# Designing a minibinder for an ArsR/SmtB family transcription factor

The surface our binder covers is mostly helical, a patch of nonpolar side chains with glutamates and an arginine among them. It belongs to a metalloregulator of the ArsR/SmtB transcription factor family, from Acidobacteriota. All structures and binding outcomes here are computed, not measured in a laboratory.

The target sequence: MTPRAKSAASETPQAGKTPRLTRAQRTSILKALADPKRFELLERIARSQCPLGCSEAMEALAIAPATLSHHIKELHTSGLIDVRREGKFAFLSIKPHVLEAIAEGLASLARPNCGRS

The starting binder, 92 residues long: NKKKKKKKKKKKEKKEILQIFYNIMSILLLVHPGNKKKLGRLIRAIVKQIAEIFGVDPKEVNKFLKQLSKAKSMEEAQKIISKFFFKIAKKL

The binder's first helix lays I24 against target L33 and L106, and I27 against a group including target F39, L42 and L99. Its second helix follows the target from E100 to A110. Each variant is made from the best design so far, the template, and compared with it.

1. Our budget covers only variants predicted to improve binding. Does Q49D/Q78E qualify? It doesn't; predicted binding goes down, and we keep the template. Binder Q49, in helix 2, rests on target L109 and hydrogen-bonds to the backbone of A110, while binder Q78, in helix 4, grazes target R47. The shorter aspartate may fail to replace Q49's contacts here, but the variant cannot be placed reliably on the target, so the cause stays open.

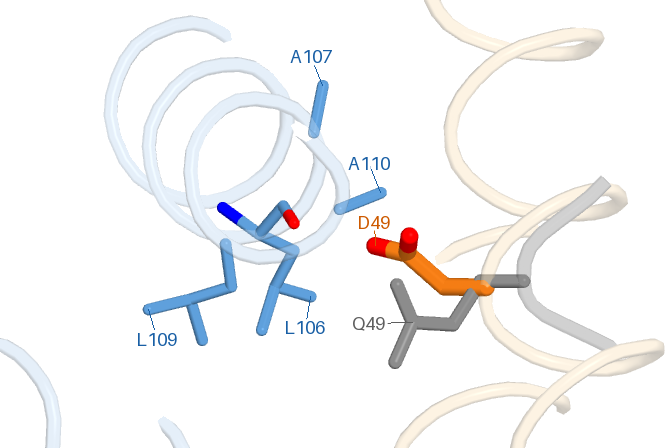
Q49D is shown with the old side chain in gray, the new in orange, and target L106, A107, L109 and A110 in blue. Dashes in these pictures mark polar contacts in a single prediction; a bond that most other predictions lack is treated as absent in the text.

2. Suppose L30F/K38H were present. Would we expect a poorer binder? Yes, a poorer one. In the template, binder L30 in helix 1 lies against target A46 and R47, and binder K38 in helix 2 forms salt bridges with target E100 and E104. The variant has no dependable pose. We can only infer that a mostly uncharged histidine gives up those bridges, or that phenylalanine is too bulky.

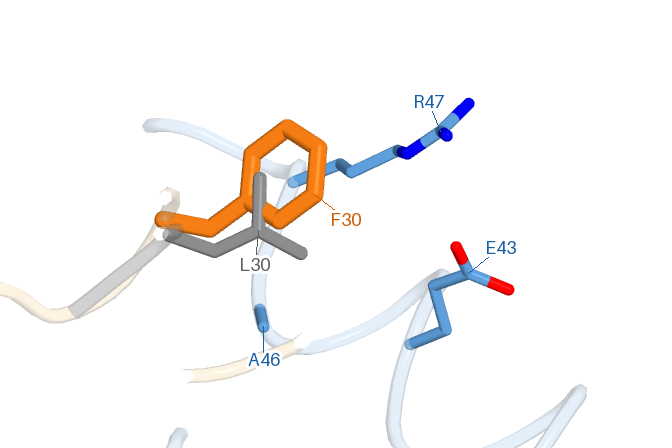
L30F is shown beside target E43, A46 and R47.

3. Does L28V/L30K render the binder less effective? Yes, it is predicted to be less effective. Both leucines belong to binder helix 1, where L28 meets target A103. Valine shortens that reach, and lysine at binder position 30 would bring a positive charge near target R47. Either might matter, though the variant's position on the target is too uncertain to tell.

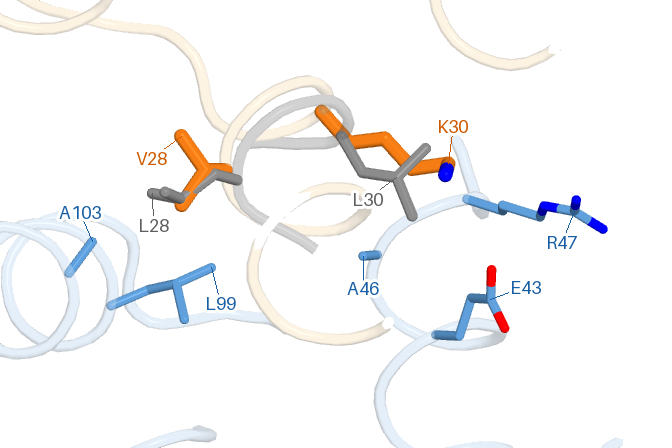
L28V and L30K appear with target E43, A46, R47, L99 and A103.

4. What is your verdict on L42N/A45V: a help, a hindrance, or neither? A hindrance to predicted binding. In helix 2, binder L42 covers target A103 and E104, and binder A45 sits against target A107. Polar asparagine is plausibly a poor cover for an alanine, and branched valine suits a helix less well than alanine does, but no trustworthy pose confirms either idea.

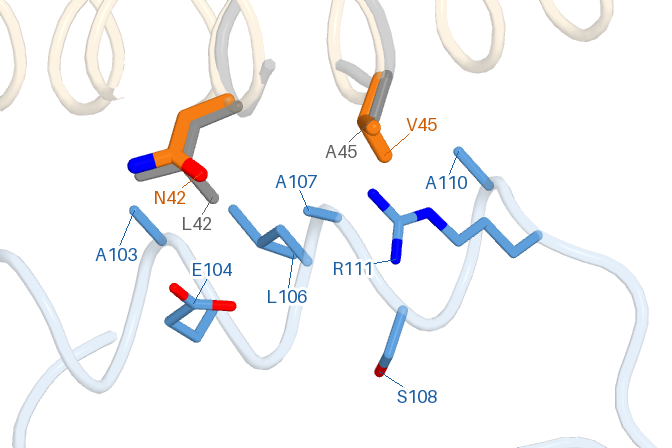
L42N/A45V is laid onto the template's pose, near target A103, E104 and A107.

5. What is the expected affinity change for L30E/L42E? A decrease, so the starting design remains our template. Binder L30 and L42 offer nonpolar surface to target A46 and A103, respectively. Glutamate is costly to bury, and at binder position 42 it may also repel target E104. This is inference, since the variant finds no convincing placement.

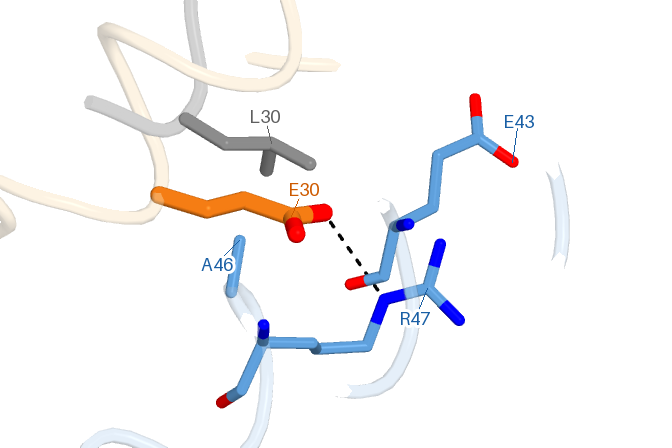
L30E is drawn with target E43, A46 and R47.

6. What does S26I/I27L do to the interaction? It tightens the modelled interaction, and this variant becomes the template. In helix 1, binder S26 only brushes target F39, and I26 only brushes target E43. Binder L27 keeps isoleucine's contacts with target F39, L42 and L99 while leaving E43 and A46. Leucine branches farther from the backbone and may fit this nonpolar cluster more comfortably, although we cannot separate the two mutations.

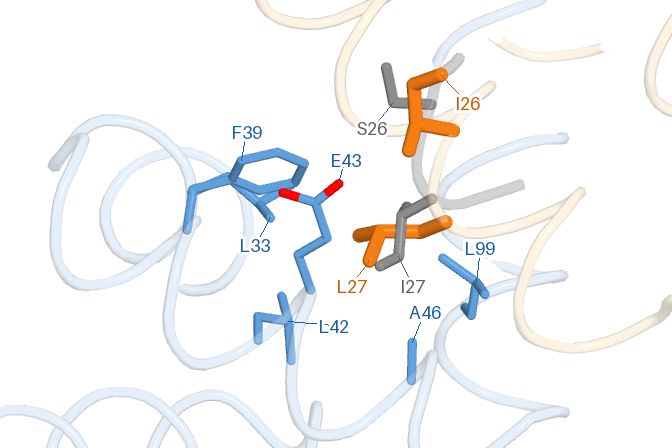
S26I and I27L are shown among target L33, F39, L42, E43, A46 and L99.

7. If we keep only improvements, does A45L/Q49D qualify? It doesn't; predicted binding is flat. Binder position 45 trades a glancing contact with target A107 for one with E104. Binder D49 stays against target A107, as glutamine does, and adds a hydrogen bond to its backbone. Meanwhile binder L28 leaves target A103 and binder L42 leaves target E104, so gains and losses may cancel.

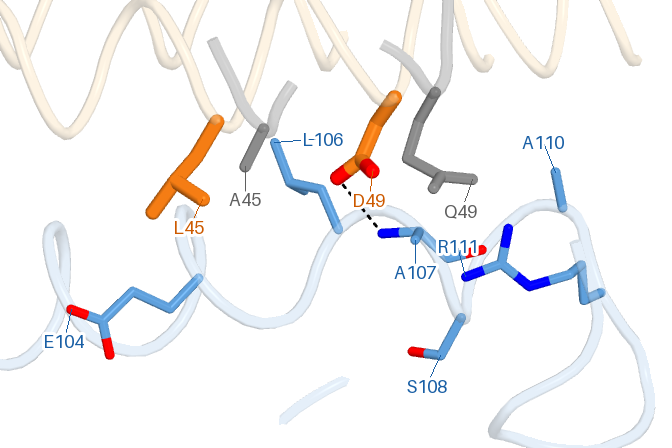
A45L and Q49D appear near target E104, L106, A107 and A110.

8. Suppose we introduce L28Y/K38F. Would the binder be poorer? Yes, far poorer in the prediction. Binder L28 nestles against target L99 and A103, where tyrosine may be too large. Binder K38 pairs with target E100, a salt bridge that phenylalanine cannot make. Without a reliable structure for the variant, both remain suspects.

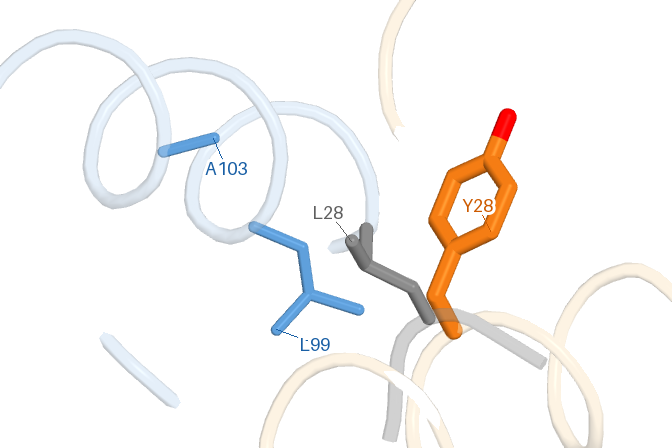
L28Y is shown next to target L99 and A103.

9. Does V31F/Q78V make the binder less effective? Yes, its computed binding is much weaker. In the template, V31 at the end of helix 1 fits against target I94, P96 and L99, and binder Q78 hydrogen-bonds to target R47. An aromatic ring could overfill the first site, and valine's side chain cannot supply the hydrogen bond. How the variant would sit is unresolved.

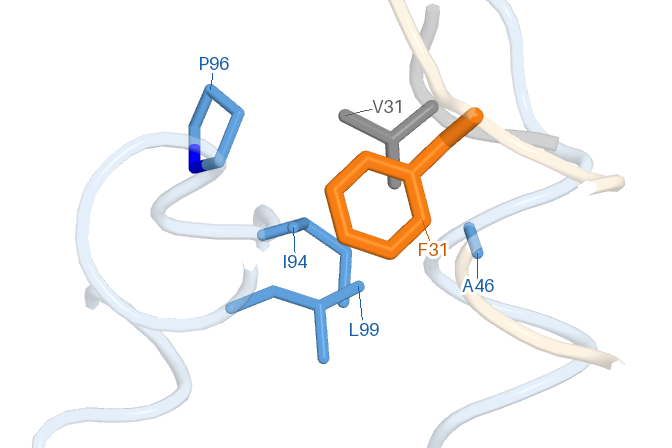
V31F is drawn among target A46, I94, P96 and L99.

10. Is Q49L/E52D a help, a hindrance, or neither? Neither, really, as modelled. Binder position 49 shifts from target A107 to L109 and A110, so a nonpolar side chain also finds partners here. Binder position 52, farther along helix 2, has no lasting target contact with either side chain. Binder I20 loses touch with target L30, and the template stands.

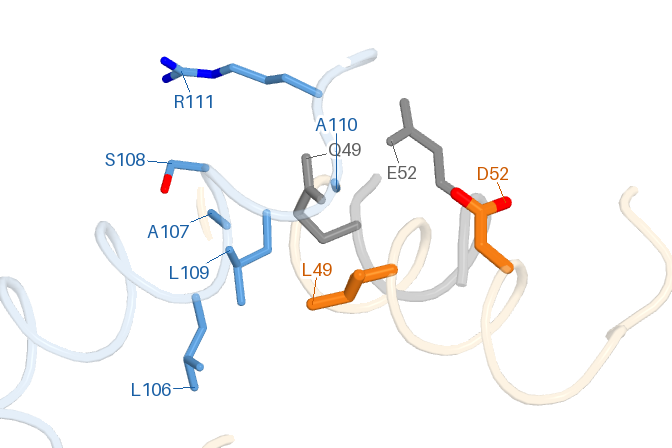
Q49L and E52D are shown along target residues L106 to R111.

11. What affinity change should we expect from L28V/Q78N? None to speak of. Binder V28 keeps target L99 but no longer reaches A103, and binder N78 loses the hydrogen bond to target R47. New hydrogen bonds from binder Q49 to the target backbone at A103 and L106 may compensate. The tolerance of L28V here casts suspicion on L30K in variant 3, though the templates differ.

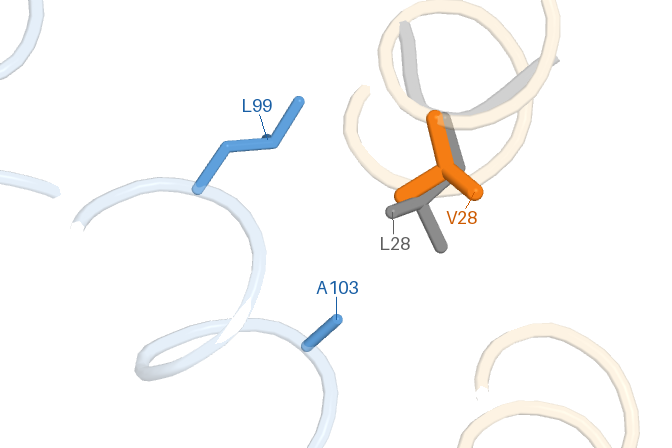
L28V appears beside target L99 and A103.

12. Can you say what I24L/Q78E does to the interaction? It tightens the predicted interaction greatly, giving us a new template. Binder L24 retains target L33, I102 and A103, and exchanges L106 for L99. Binder E78 turns the hydrogen bond with target R47 into a salt bridge. Earlier in helix 1, binder E16 gains target A34, and binder I20 moves from target L30 to L33 and A34. A better seated helix and the charge pair may both contribute. Q78E also appears in the weaker variant 1, so it guarantees no gain.

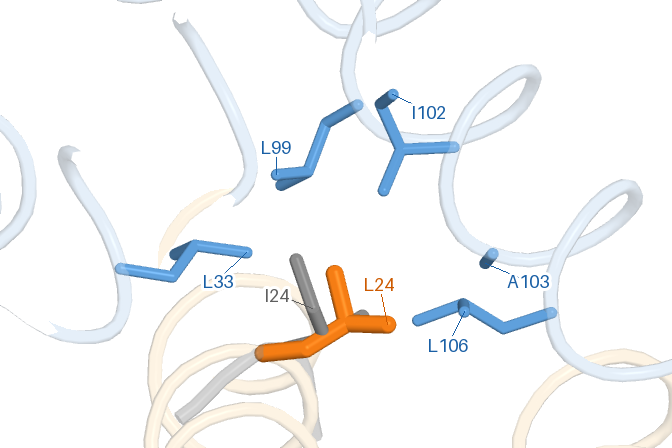
I24L is shown among target L33, L99, I102, A103 and L106.

13. With room in the budget only for stronger binders, does E16T/A45K qualify? It doesn't; computed binding stays level. Binder K45 makes a salt bridge with target E104 and fuller contact with A107, while the shorter binder T16 scarcely reaches target A34. The effects may offset each other, or both contacts may be worth little.

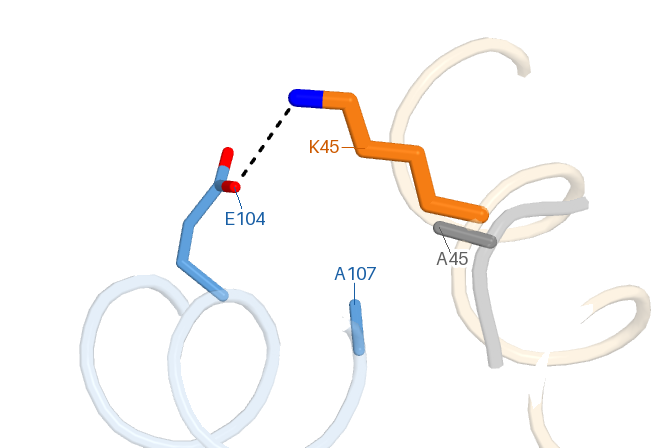
A45K is drawn with target E104 and A107.

14. Suppose the binder carried H32F/I46L. Would it bind more poorly? No, it is predicted to bind better, and we carry both mutations forward. In the loop after helix 1, binder F32 rests on target P96, giving up histidine's hydrogen bond to target E100. Binder R41 now forms a salt bridge with that glutamate. In helix 2, binder L46 extends isoleucine's contact with target A103 to L106 and A107. Broader nonpolar contact plausibly helps, even though binder L42 leaves target E104.

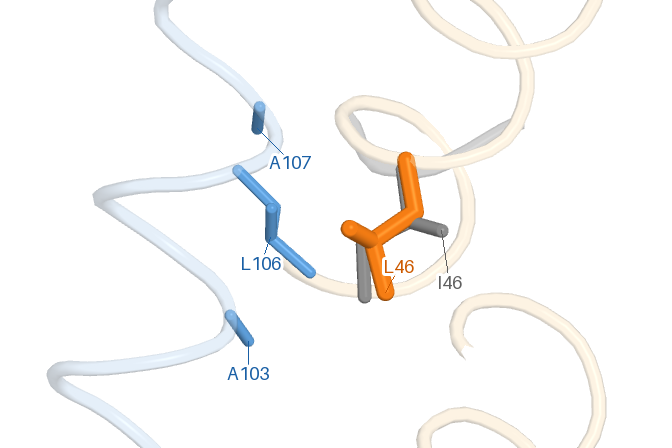
I46L appears with target A103, L106 and A107.

15. Does L27F/E78L render the binder less effective? Yes, far less, according to the prediction. Binder F27 keeps target F39, L42 and L99 and adds A46, L80 and I94, but binder L24 loses target L99 and I102. Binder L78 cannot keep the salt bridge to target R47. The ring may wedge its neighbour away, the lost charge pair may be costly, or both. Touching more residues need not mean fitting better.

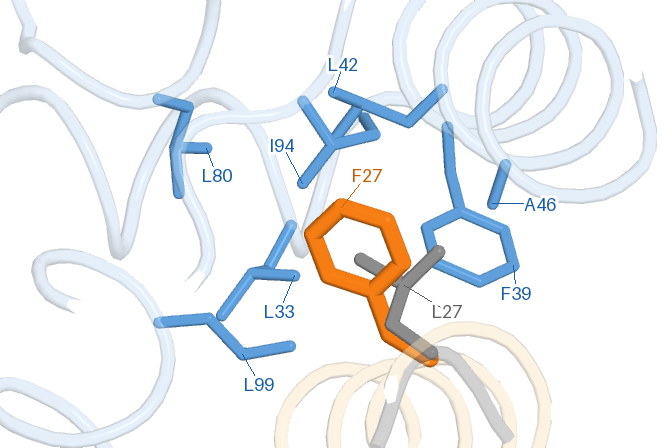
L27F is shown among target F39, L42, A46, L80, I94 and L99.

16. How would you judge V31L/I53L: help, hindrance, or neither? Neither; expected binding holds, and the template is unchanged. Binder L31 keeps target I94 and swaps P96 and L99 for A46. In helix 2, binder position 53 loses only a faint contact with target L109, while binder Q49 gains a hydrogen bond to the backbone of target A110. A modestly larger aliphatic side chain seems acceptable at position 31.

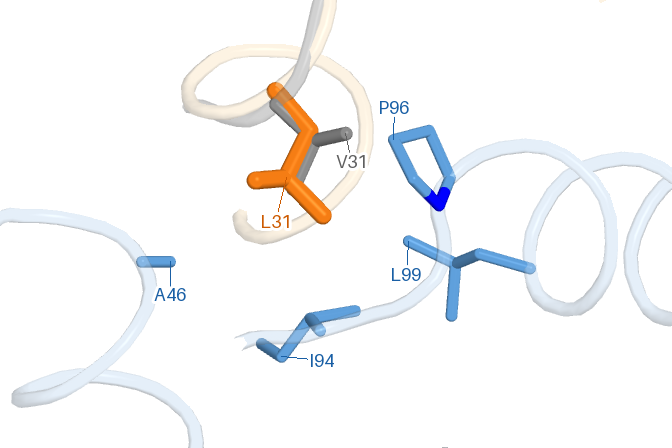
V31L is drawn beside target A46, I94, P96 and L99.

17. What is the expected affinity change for F32Y/K38V? A decrease. Binder Y32 stays on target P96 and adds hydrogen bonds to its backbone and to target E100. Binder V38, however, loses lysine's salt bridge and hardly reaches that glutamate. Binder L28 also leaves target A103, and binder L46 leaves target L106. The new hydrogen bonds apparently do not repay these losses.

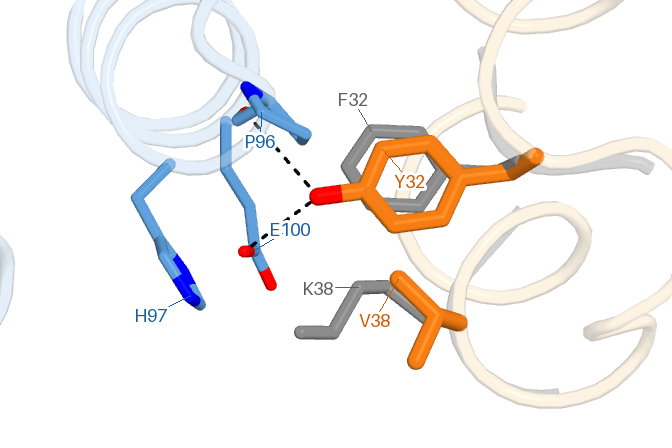
F32Y and K38V appear with target P96, H97 and E100.

18. What does L27I/L46M do to the interaction? It loosens the modelled interaction severely. Binder I27 keeps target F39, L42 and L99 and adds E43, while binder M46 merely skims target A103 and A107 and loses L106. Binder L24 comes off target L99, and binder L28 off target A103. The result fits the preference for leucine suggested by variants 6 and 14, without telling us which position matters more.

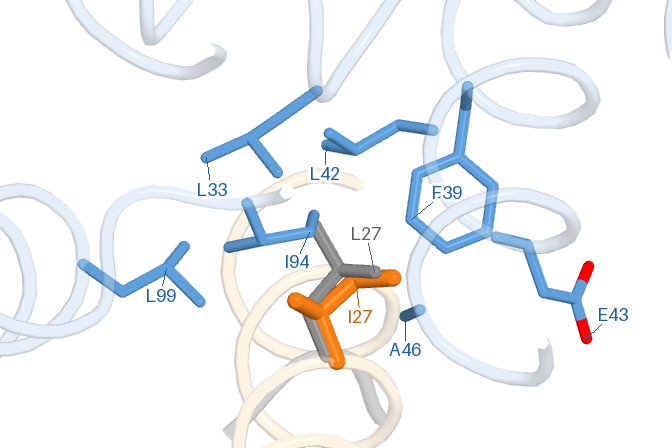
L27I is shown among target F39, L42, E43, A46 and L99.

The best design is variant 14, which carries I24L/S26I/I27L/H32F/I46L/Q78E. It is predicted to bind far better than the starting design, and its interface is modelled with confidence.

Its sequence: NKKKKKKKKKKKEKKEILQIFYNLMILLLLVFPGNKKKLGRLIRALVKQIAEIFGVDPKEVNKFLKQLSKAKSMEEAEKIISKFFFKIAKKL

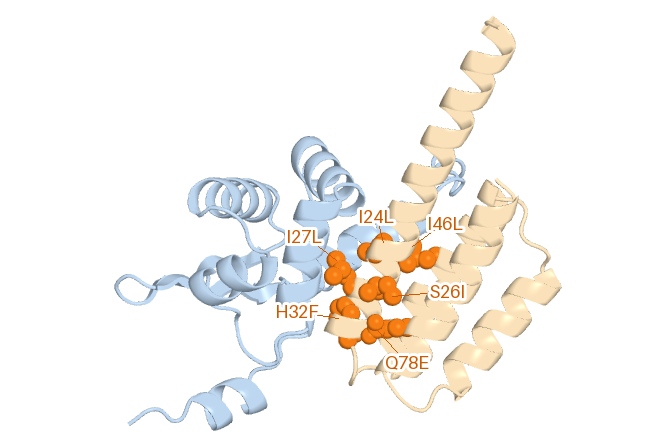
The whole final complex is shown with the target in pale blue, the binder in pale orange, and side chains that differ from the start as orange spheres.

So what does this target want from a binder? The predictions favor a nonpolar centre built from leucines: binder L24 against target L33, L99, I102 and A103; binder L27 against target F39, L42 and L99; and binder L46 against target A103, L106 and A107. Around these, they favor moderate aliphatic side chains at binder positions 28, 30, 31 and 42, and phenylalanine at 32 against target P96. Binder N23, never varied, adds a hydrogen bond to the backbone of target L33.

They also favor complementary charges, with binder K38 facing target E100, binder R41 facing target E100 and E104, and binder E78 facing target R47 despite the nearby target E43. Binder positions 45 and 49 accept several kinds of side chain in the later templates.

The predictions argue against aromatic rings at binder positions 27, 28, 30 and 31, polar or charged replacements for binder L30 and L42, and removing the lysine at 38. Because every variant changes two residues together, these single-position preferences remain inferences.